Mutations in a minibinder against ZapA

The target was cell division protein ZapA.

Target sequence: MNPERLQLKGMLAESKKNFRTLDTEASGLVILIRALLNPYEDIKNLDMDKVLVTVQRLKEVSEEMRTLSEKIKRLESEFEQ

Starting binder sequence: NNPESMVLWPDKVKALFRKELSDFLAVGKRVLEADPDNEELKKAIKDVEDAIAALADPKIELIDKDEVFSAKNELASLIFDFYMSQ

Here is the predicted structure of the unmutated complex.
């Protein structure tokens, strides 16, 4: 394998690892949001500030995952050439 | 025990909380694997495990909802701190 193809293989593997890491975080954030939004708790006792910050982080993670998914598709196309 | 916090939850509500707390506990344990010396997190996990056990115990008819929610909220705060410190 020539140096350019070896670099592409490494970049692809790293991108897929980063995607899996983000996916695991996203899953945890969803579960955390659900835990914070306790339907049996009085609404005045809910920590809505933590809810808002956690939702914003989840949105950021989802946007990063979309961008990374597009990068992975491009790298896969280049590697297969 | 605060008498105002003691509730008689239907079996369906207890089962719902056991399922949700168990899913949440799994997240807490995953965070602990990434931060294994966090003693506050170990205690919060234990308190949620105790809440799940109380919800599963047929000898316990009245649930202390403040104790259950406090355990849940403490674990949530620690998980929140972990994600936001990354």
């Amino acid at each position: 394998m020539n140096p350019e193809r070896l670099q592409l293989k490494g970049m692809l593997a790293e991108s897929k690892k980063n995607f899996r890491t983000l996916d695991t975080e996203a899953s945890g954030l969803v579960i955390l949001i659900r835990a914070l939004l306790n339907p049996y708790e009085d609404i005045k006792n809910l920590d809505m500030d933590k809810v808002l910050v956690t939702v914003q982080r989840l949105k950021e993670v989802s946007e990063e995952m979309r961008t990374l998914s597009e990068k992975i598709k491009r790298l896969e196309s280049e590697f297969e050439q | 025990n605060n008498p105002e916090s003691m509730v008689l939850w239907p079996d369906k509500v207890k089962a719902l909380f056991r399922k949700e707390l168990s899913d949440f506990l799994a997240v807490g344990k995953r965070v602990l694997e990434a931060d294994p010396d966090n003693e506050e997190l170990k205690k919060a996990i234990k308190d949620v495990e105790d809440a799940i056990a109380a919800l599963a115990d047929p000898k316990i008819e009245l649930i202390d909802k403040d104790e259950v929610f406090s355990a849940k909220n403490e674990l949530a705060s620690l998980i929140f701190d972990f994600y936001m410190s990354q």

All structures and binding effects described here came from computation, and none was measured.

1. The first variant made Tyr83Gln in helix 3 of the binder, where the tyrosine lay against ZapA's Glu25, Gly28 and Leu29. This mutation was predicted to weaken binding severely, so the starting sequence remained the working design. The variant could not be placed reliably on the target. Gly28 has no side chain, and a broad ring probably covered that shallow spot better than a flexible, polar glutamine could.

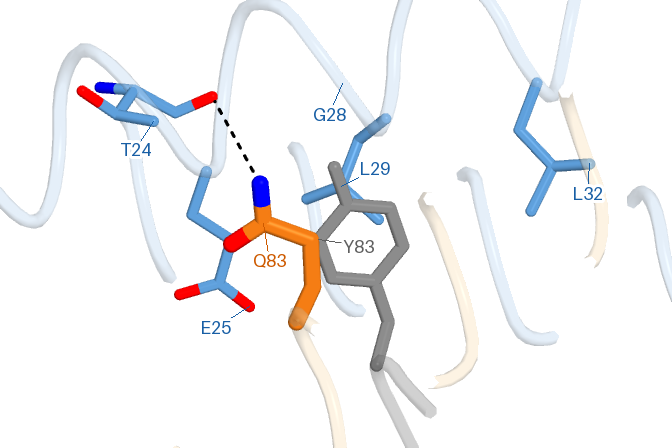
Tyr83Gln near ZapA's Glu25, Gly28 and Leu29, with the old side chain in gray, the new one in orange and target residues in blue. In every panel, a dashed line is a polar contact in that particular model; the text goes by what most predictions agree on, which may be fewer bonds.

2. Gln86Lys changed the binder's last residue, which had no lasting contact with ZapA. In the model, this variant seemed to bind about as strongly as the working design, and it was not kept. The lysine only grazed the target's Glu25, perhaps because a chain end is too mobile to hold a charge pair.

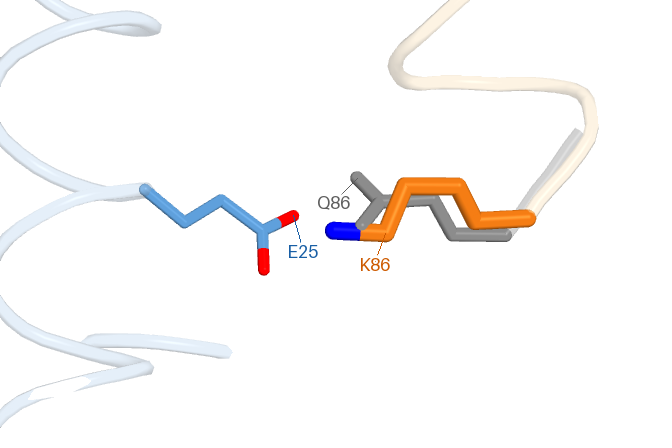
Gln86Lys beside ZapA's Glu25.

3. Phe24Leu replaced a helix 1 ring that rested on ZapA's Ile31, Leu32 and Ala35. The variant outperformed the working design in predicted binding and took its place. Leucine touched only Ala35, but the binder's Asp23 now reached the target's Ile31, and its Phe80 reached Leu32. The smaller side chain may have let these other residues settle closer.

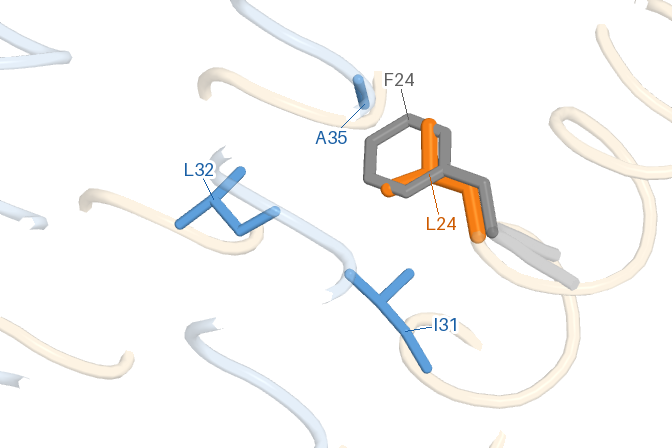
Phe24Leu with ZapA's Ile31, Leu32 and Ala35.

4. Phe69Arg altered helix 3 where it met the ZapA loop residues Asn38, Tyr40 and Glu41. The computed outcome for binding was a large loss, and the mutation was dropped. Arginine formed a salt bridge with Glu41, but the binder's Val13 and Leu16 lost Tyr40, and its Phe17 lost Asn38. A charge pair apparently could not replace the hydrophobic cluster around this loop.

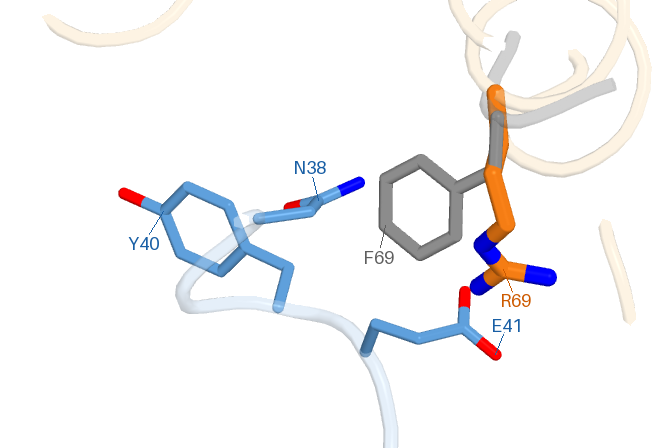
Phe69Arg with ZapA's Asn38, Tyr40 and Glu41.

5. Lys72Ser and Phe80Ala came together in helix 3. The lysine had touched ZapA's Ala35 and hydrogen-bonded to its backbone, while the phenylalanine had covered the target's Leu32, Lys50 and Val53. With both included, the binder was expected to fall far short of the working design, and neither was kept. No dependable bound structure emerged. Either shortened side chain could have been responsible.

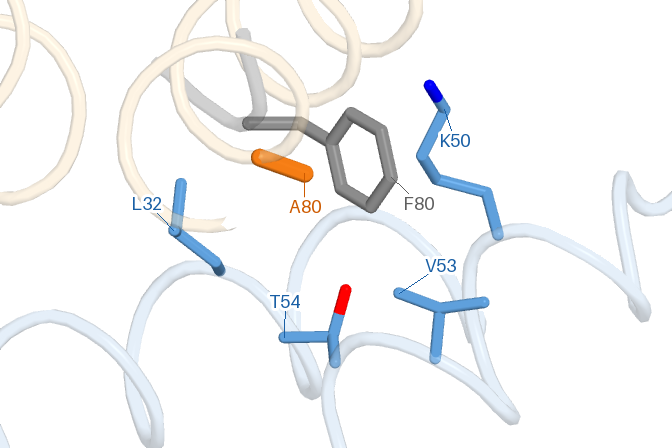
Phe80Ala among ZapA's Leu32, Lys50, Val53 and Thr54.

6. Phe17Leu changed a helix 1 residue that leaned on ZapA's Asn38 and Tyr40. When it was made, predicted binding stayed put, as did the working design. Leucine retained Tyr40, and the binder's Met84 picked up the target's Arg57. An aromatic ring therefore seemed dispensable at position 17.

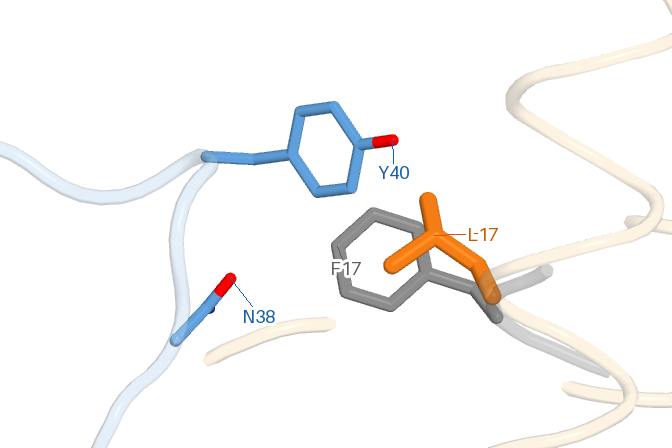
Phe17Leu beside ZapA's Asn38 and Tyr40.

7. Phe80Tyr added a hydroxyl to the ring facing ZapA's Leu32, Lys50 and Val53. This mutation left modelled binding essentially as it was and was not adopted. Tyrosine kept the same partners, and the binder's Met84 again reached the target's Arg57. The ring presumably did the work, with room to spare for the hydroxyl.

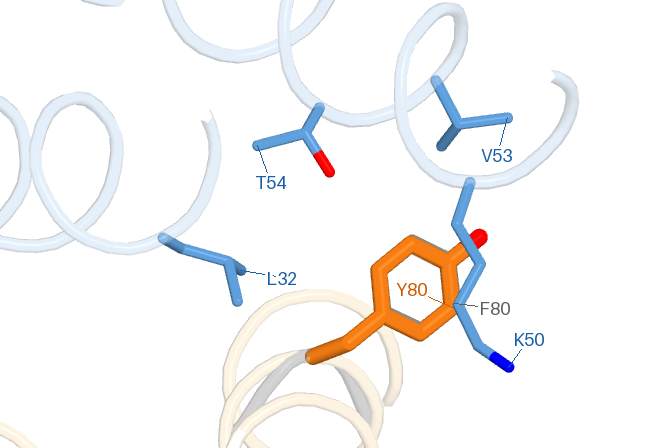
Phe80Tyr among ZapA's Leu32, Lys50, Val53 and Thr54.

8. Phe17Leu was paired with Phe69Tyr. Both original rings touched ZapA's Asn38 and Tyr40, and Phe69 also met its Glu41. The variant appeared in the prediction to bind far less strongly than the working design and was set aside. Tyr69 held only Tyr40, while the binder's Val13, Leu16 and Leu17 all lost it. The binder's Ser77 gained a hydrogen bond to the target's Lys50. Since Phe17Leu alone had been neutral, the added hydroxyl was the likelier cause.

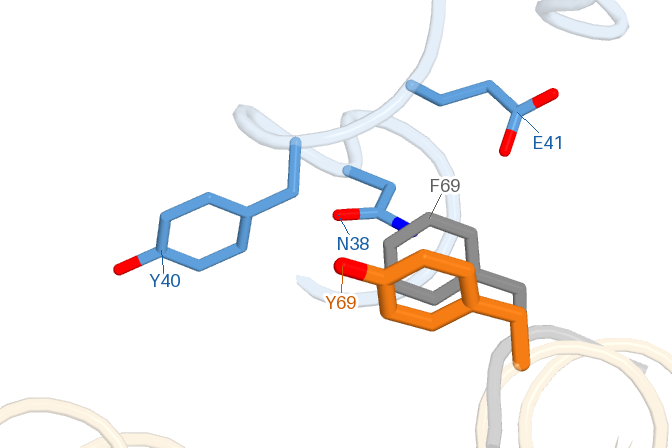
Phe69Tyr with ZapA's Asn38, Tyr40 and Glu41.

9. Ile79Met replaced a branched helix 3 side chain that sat against ZapA's Leu32. The variant's predicted binding paralleled that of the working design, so isoleucine stayed. Methionine only brushed Leu32, and the binder's Phe80 lost that residue. The contacts did not explain why this cost so little.

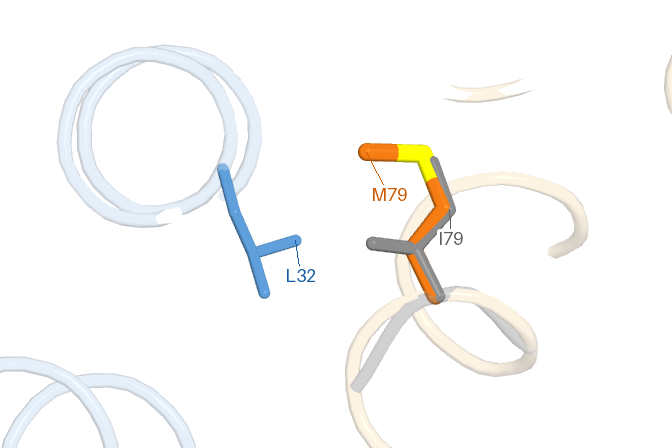
Ile79Met beside ZapA's Leu32.

10. Phe69Ala put a methyl group in place of the ring contacting ZapA's Asn38, Tyr40 and Glu41. The result was a large loss in modelled binding, and phenylalanine was retained. Alanine made no stable contact, and the same helix 1 contacts vanished as with arginine. New links from the binder's Ser77 and Met84 to the target's Lys50 and Arg57 did not compensate. Phe69 probably helped hold the loop against helix 1.

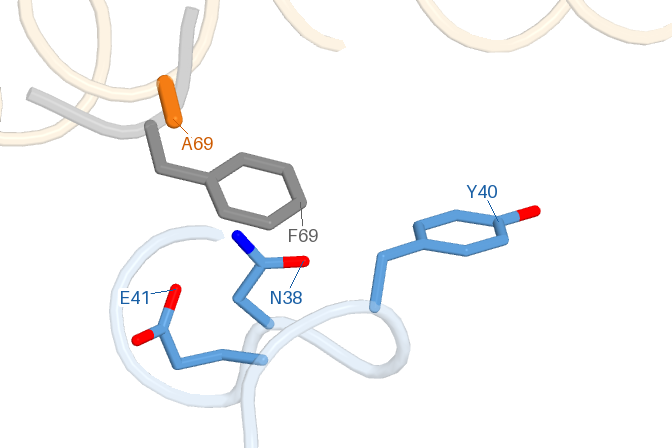
Phe69Ala with ZapA's Asn38, Tyr40 and Glu41.

11. Leu16Asp and Phe17Leu changed helix 1 neighbours that both touched ZapA's Tyr40, with Phe17 also reaching its Asn38. With this pair included, the binder was predicted to outbind the working design, and both mutations were carried forward. Both new residues contacted Tyr40, and Asp16 also hydrogen-bonded to it. The binder's Glu20 settled against the target's Ala35 and Asn38, hydrogen-bonding to the latter, while Phe69 let go of Asn38. Given that Phe17Leu alone was neutral, the aspartate probably drove the gain, though it may have needed Leu17 beside it.

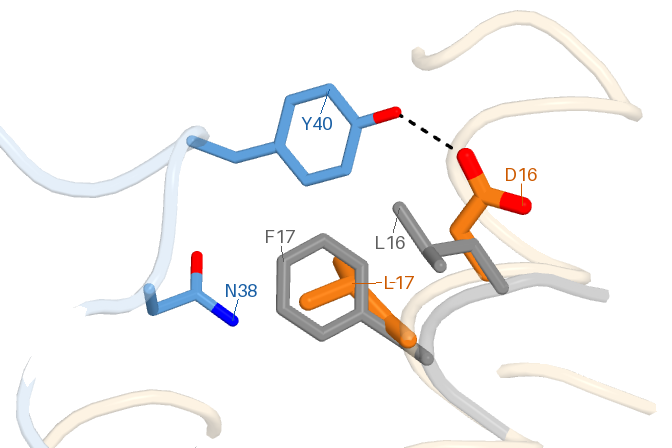
Leu16Asp and Phe17Leu beside ZapA's Asn38 and Tyr40.

12. Val27Phe was combined with Phe80Gln. The helix 1 valine had nestled against ZapA's Gly28 and Ile31, and Phe80 against its Leu32, Lys50 and Val53. Making both sent computed binding sharply down, and the pair was discarded. The variant had no trustworthy placement on ZapA. Crowding at position 27 and lost hydrophobic surface at position 80 were both plausible causes.

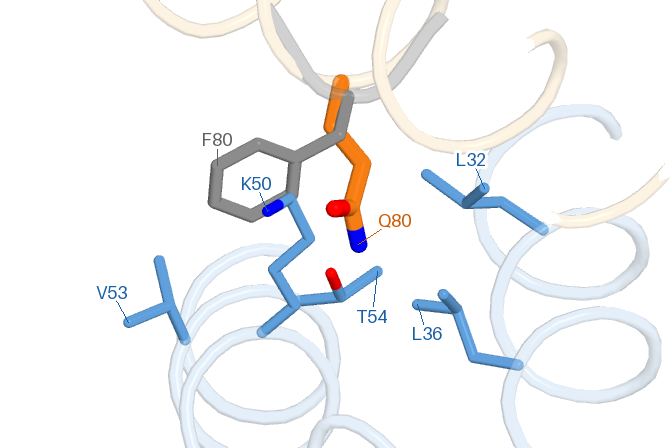
Phe80Gln, with the variant overlaid on the earlier design's pose, near ZapA's Leu32, Leu36, Lys50 and Val53.

13. Asp23Ser changed a helix 1 residue that by now only skimmed ZapA's Ile31. Removing the charge left predicted binding about the same, and the mutation was not kept. Serine made similarly faint contact. The binder's Glu20 traded the target's Ala35 and Asn38 for a salt bridge with Arg34, and its Phe69 regained Asn38, so the changes may have cancelled out.

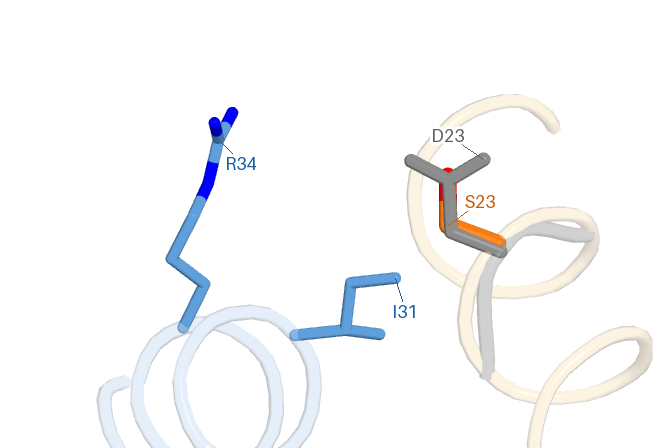
Asp23Ser near ZapA's Ile31 and Arg34.

14. Ser77Asp and Tyr83Phe were made in helix 3, where the serine scarcely reached ZapA's Lys50 and the tyrosine covered its Glu25, Gly28 and Leu29. The modelled variant seemed to bind about as strongly as the working design, which stayed in place. Asp77 formed a salt bridge with Lys50, while Phe83 kept the tyrosine's partners and added the target's Leu32. This suggested that the ring mattered more than the hydroxyl, although the mutations could have offset each other.

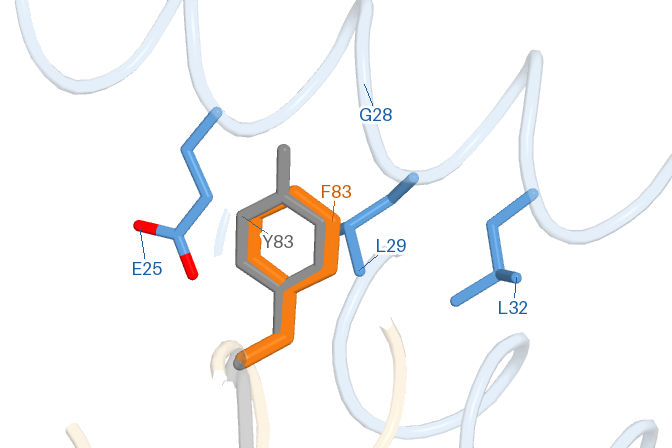
Tyr83Phe with ZapA's Glu25, Gly28, Leu29 and Leu32.

15. Phe69Tyr was made alone, at a ring now touching ZapA's Tyr40 and Glu41. Its predicted binding fell far below that of the working design, and it was rejected. Tyrosine kept only Tyr40, from which the binder's Val13 and Asp16 came away. The binder's Ser77 and Tyr83 gained the target's Lys50 and Leu32, respectively. Even one hydroxyl appeared to upset the fit around the loop.

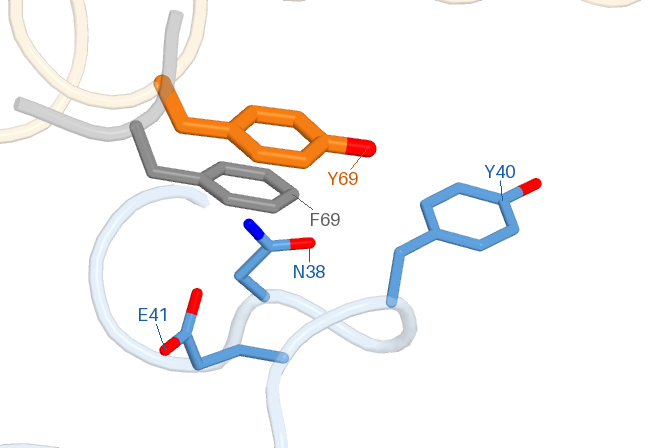
Phe69Tyr near ZapA's Asn38, Tyr40 and Glu41.

16. Glu20Val replaced the helix 1 glutamate that touched ZapA's Ala35 and hydrogen-bonded to its Asn38. The computed outcome was no real change in binding, so glutamate stayed. Valine held on to Ala35, and the binder's Leu24 reached the target's Leu32. Added hydrophobic contact may have balanced the missing bond, or that bond may have been worth little.

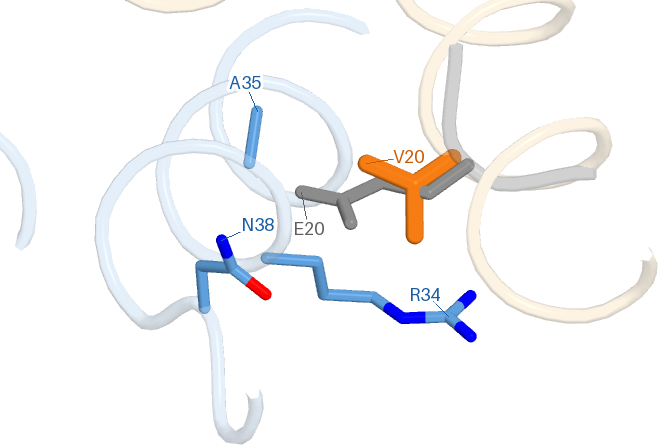
Glu20Val with ZapA's Arg34, Ala35 and Asn38.

17. Leu24Met and Lys72Ile changed two residues resting on ZapA's Ala35. The lysine also hydrogen-bonded to that residue's backbone and paired with the target's Glu41. With both present, the binder was expected to underperform the working design, and neither was adopted. Met24 kept Ala35, but Ile72 only grazed Ala35 and Asn38. The binder's Glu20 and Asn73 lost their hydrogen bonds to the loop. ZapA's Arg34 gained salt bridges with the binder's Glu20 and Asp23, but also sat near its like-charged Lys19. Losing Lys72's polar contacts was the likelier cause, though no variant isolated it.

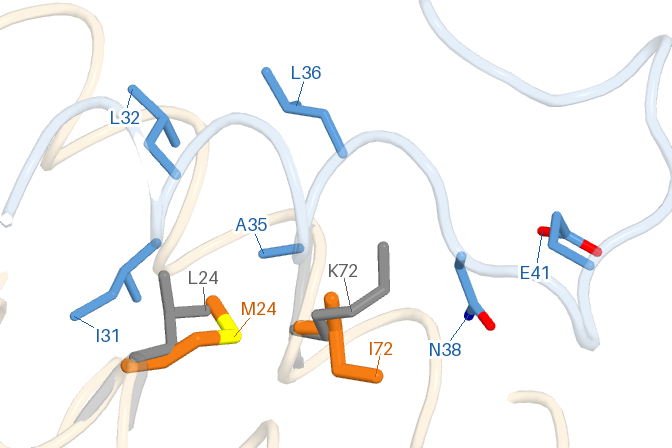
Leu24Met and Lys72Ile near ZapA's Leu32, Ala35, Asn38 and Glu41.

18. Asp16Ala replaced the aspartate that touched and hydrogen-bonded to ZapA's Tyr40. With this change, predicted binding went down, and aspartate was retained. Alanine hardly reached Tyr40, and the binder's Glu20 swung from the target's Ala35 and Asn38 to Arg34. Since aspartate had also fared better than leucine, its hydrogen bond probably mattered.

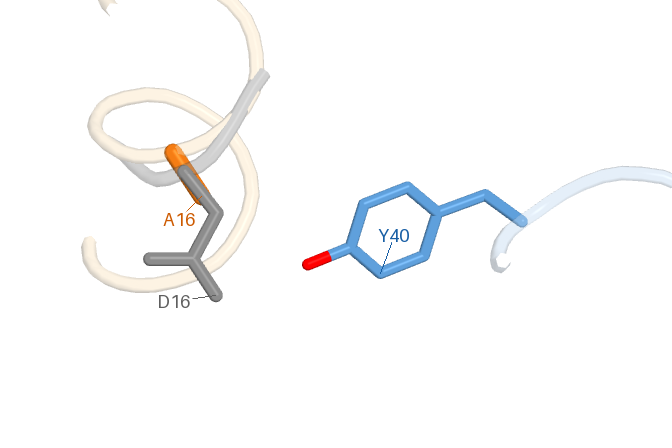
Asp16Ala beside ZapA's Tyr40.

19. Leu17Pro came with Ser77Asn. The leucine had leaned on ZapA's Tyr40, and the serine had lightly touched its Lys50. The double mutation greatly weakened modelled binding and was dropped. Asn77 hydrogen-bonded to Lys50 and the binder's Tyr83 gained the target's Leu32, but its Pro17 and Asp16 lost Tyr40, and its Glu20 lost Ala35. Proline cannot donate a backbone hydrogen bond and may have distorted helix 1, although neither mutation was tried alone.

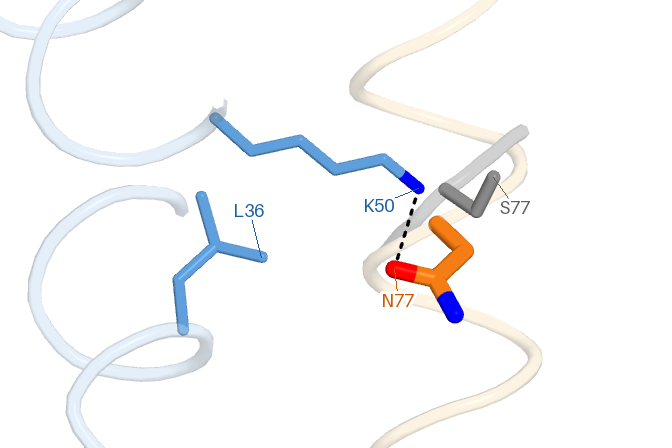
Ser77Asn near ZapA's Leu36 and Lys50.

The best design overall was variant 11, which carried Leu16Asp, Phe17Leu and Phe24Leu. It had a confidently modelled interface and was predicted to bind far better than the starting binder.

Final sequence: NNPESMVLWPDKVKADLRKELSDLLAVGKRVLEADPDNEELKKAIKDVEDAIAALADPKIELIDKDEVFSAKNELASLIFDFYMSQ

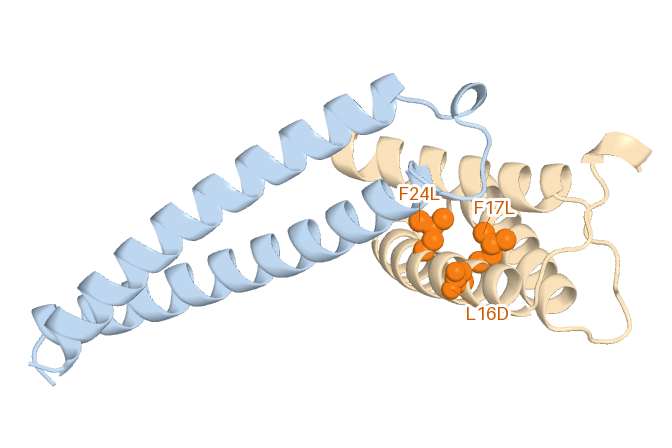
The whole final complex, with ZapA in pale blue, the binder in pale orange and side chains that differ from the start as orange spheres.

At ZapA's loop, the predictions favored surrounding Tyr40 with the binder's Val13, Asp16, Leu17 and Phe69. Position 69 was the most demanding, since arginine, alanine and even tyrosine fared far worse than phenylalanine. Position 16 did best with a hydrogen-bonding aspartate, and position 17 accepted leucine or phenylalanine. Nearby, the binder's Lys72 and Asn73 supplied polar partners for the target's Glu41, and both variants lacking that lysine lost ground.

Along ZapA's helices, the predictions favored hydrophobic side chains of suitable size. On the binder, that meant leucine over phenylalanine at position 24, probably a compact residue such as valine at 27, isoleucine or methionine at 79, and aromatic rings at 80 and 83. The binder's Arg30 and Met84 completed the interface but were never varied, while positions 20, 23 and 86 tolerated the substitutions tried. The changes to avoid were giving up the rings at 69 and 83, probably also the ring at 80, and probably putting proline in helix 1. New salt bridges were no substitute for a close fit, as no variant that gained one was predicted to bind better.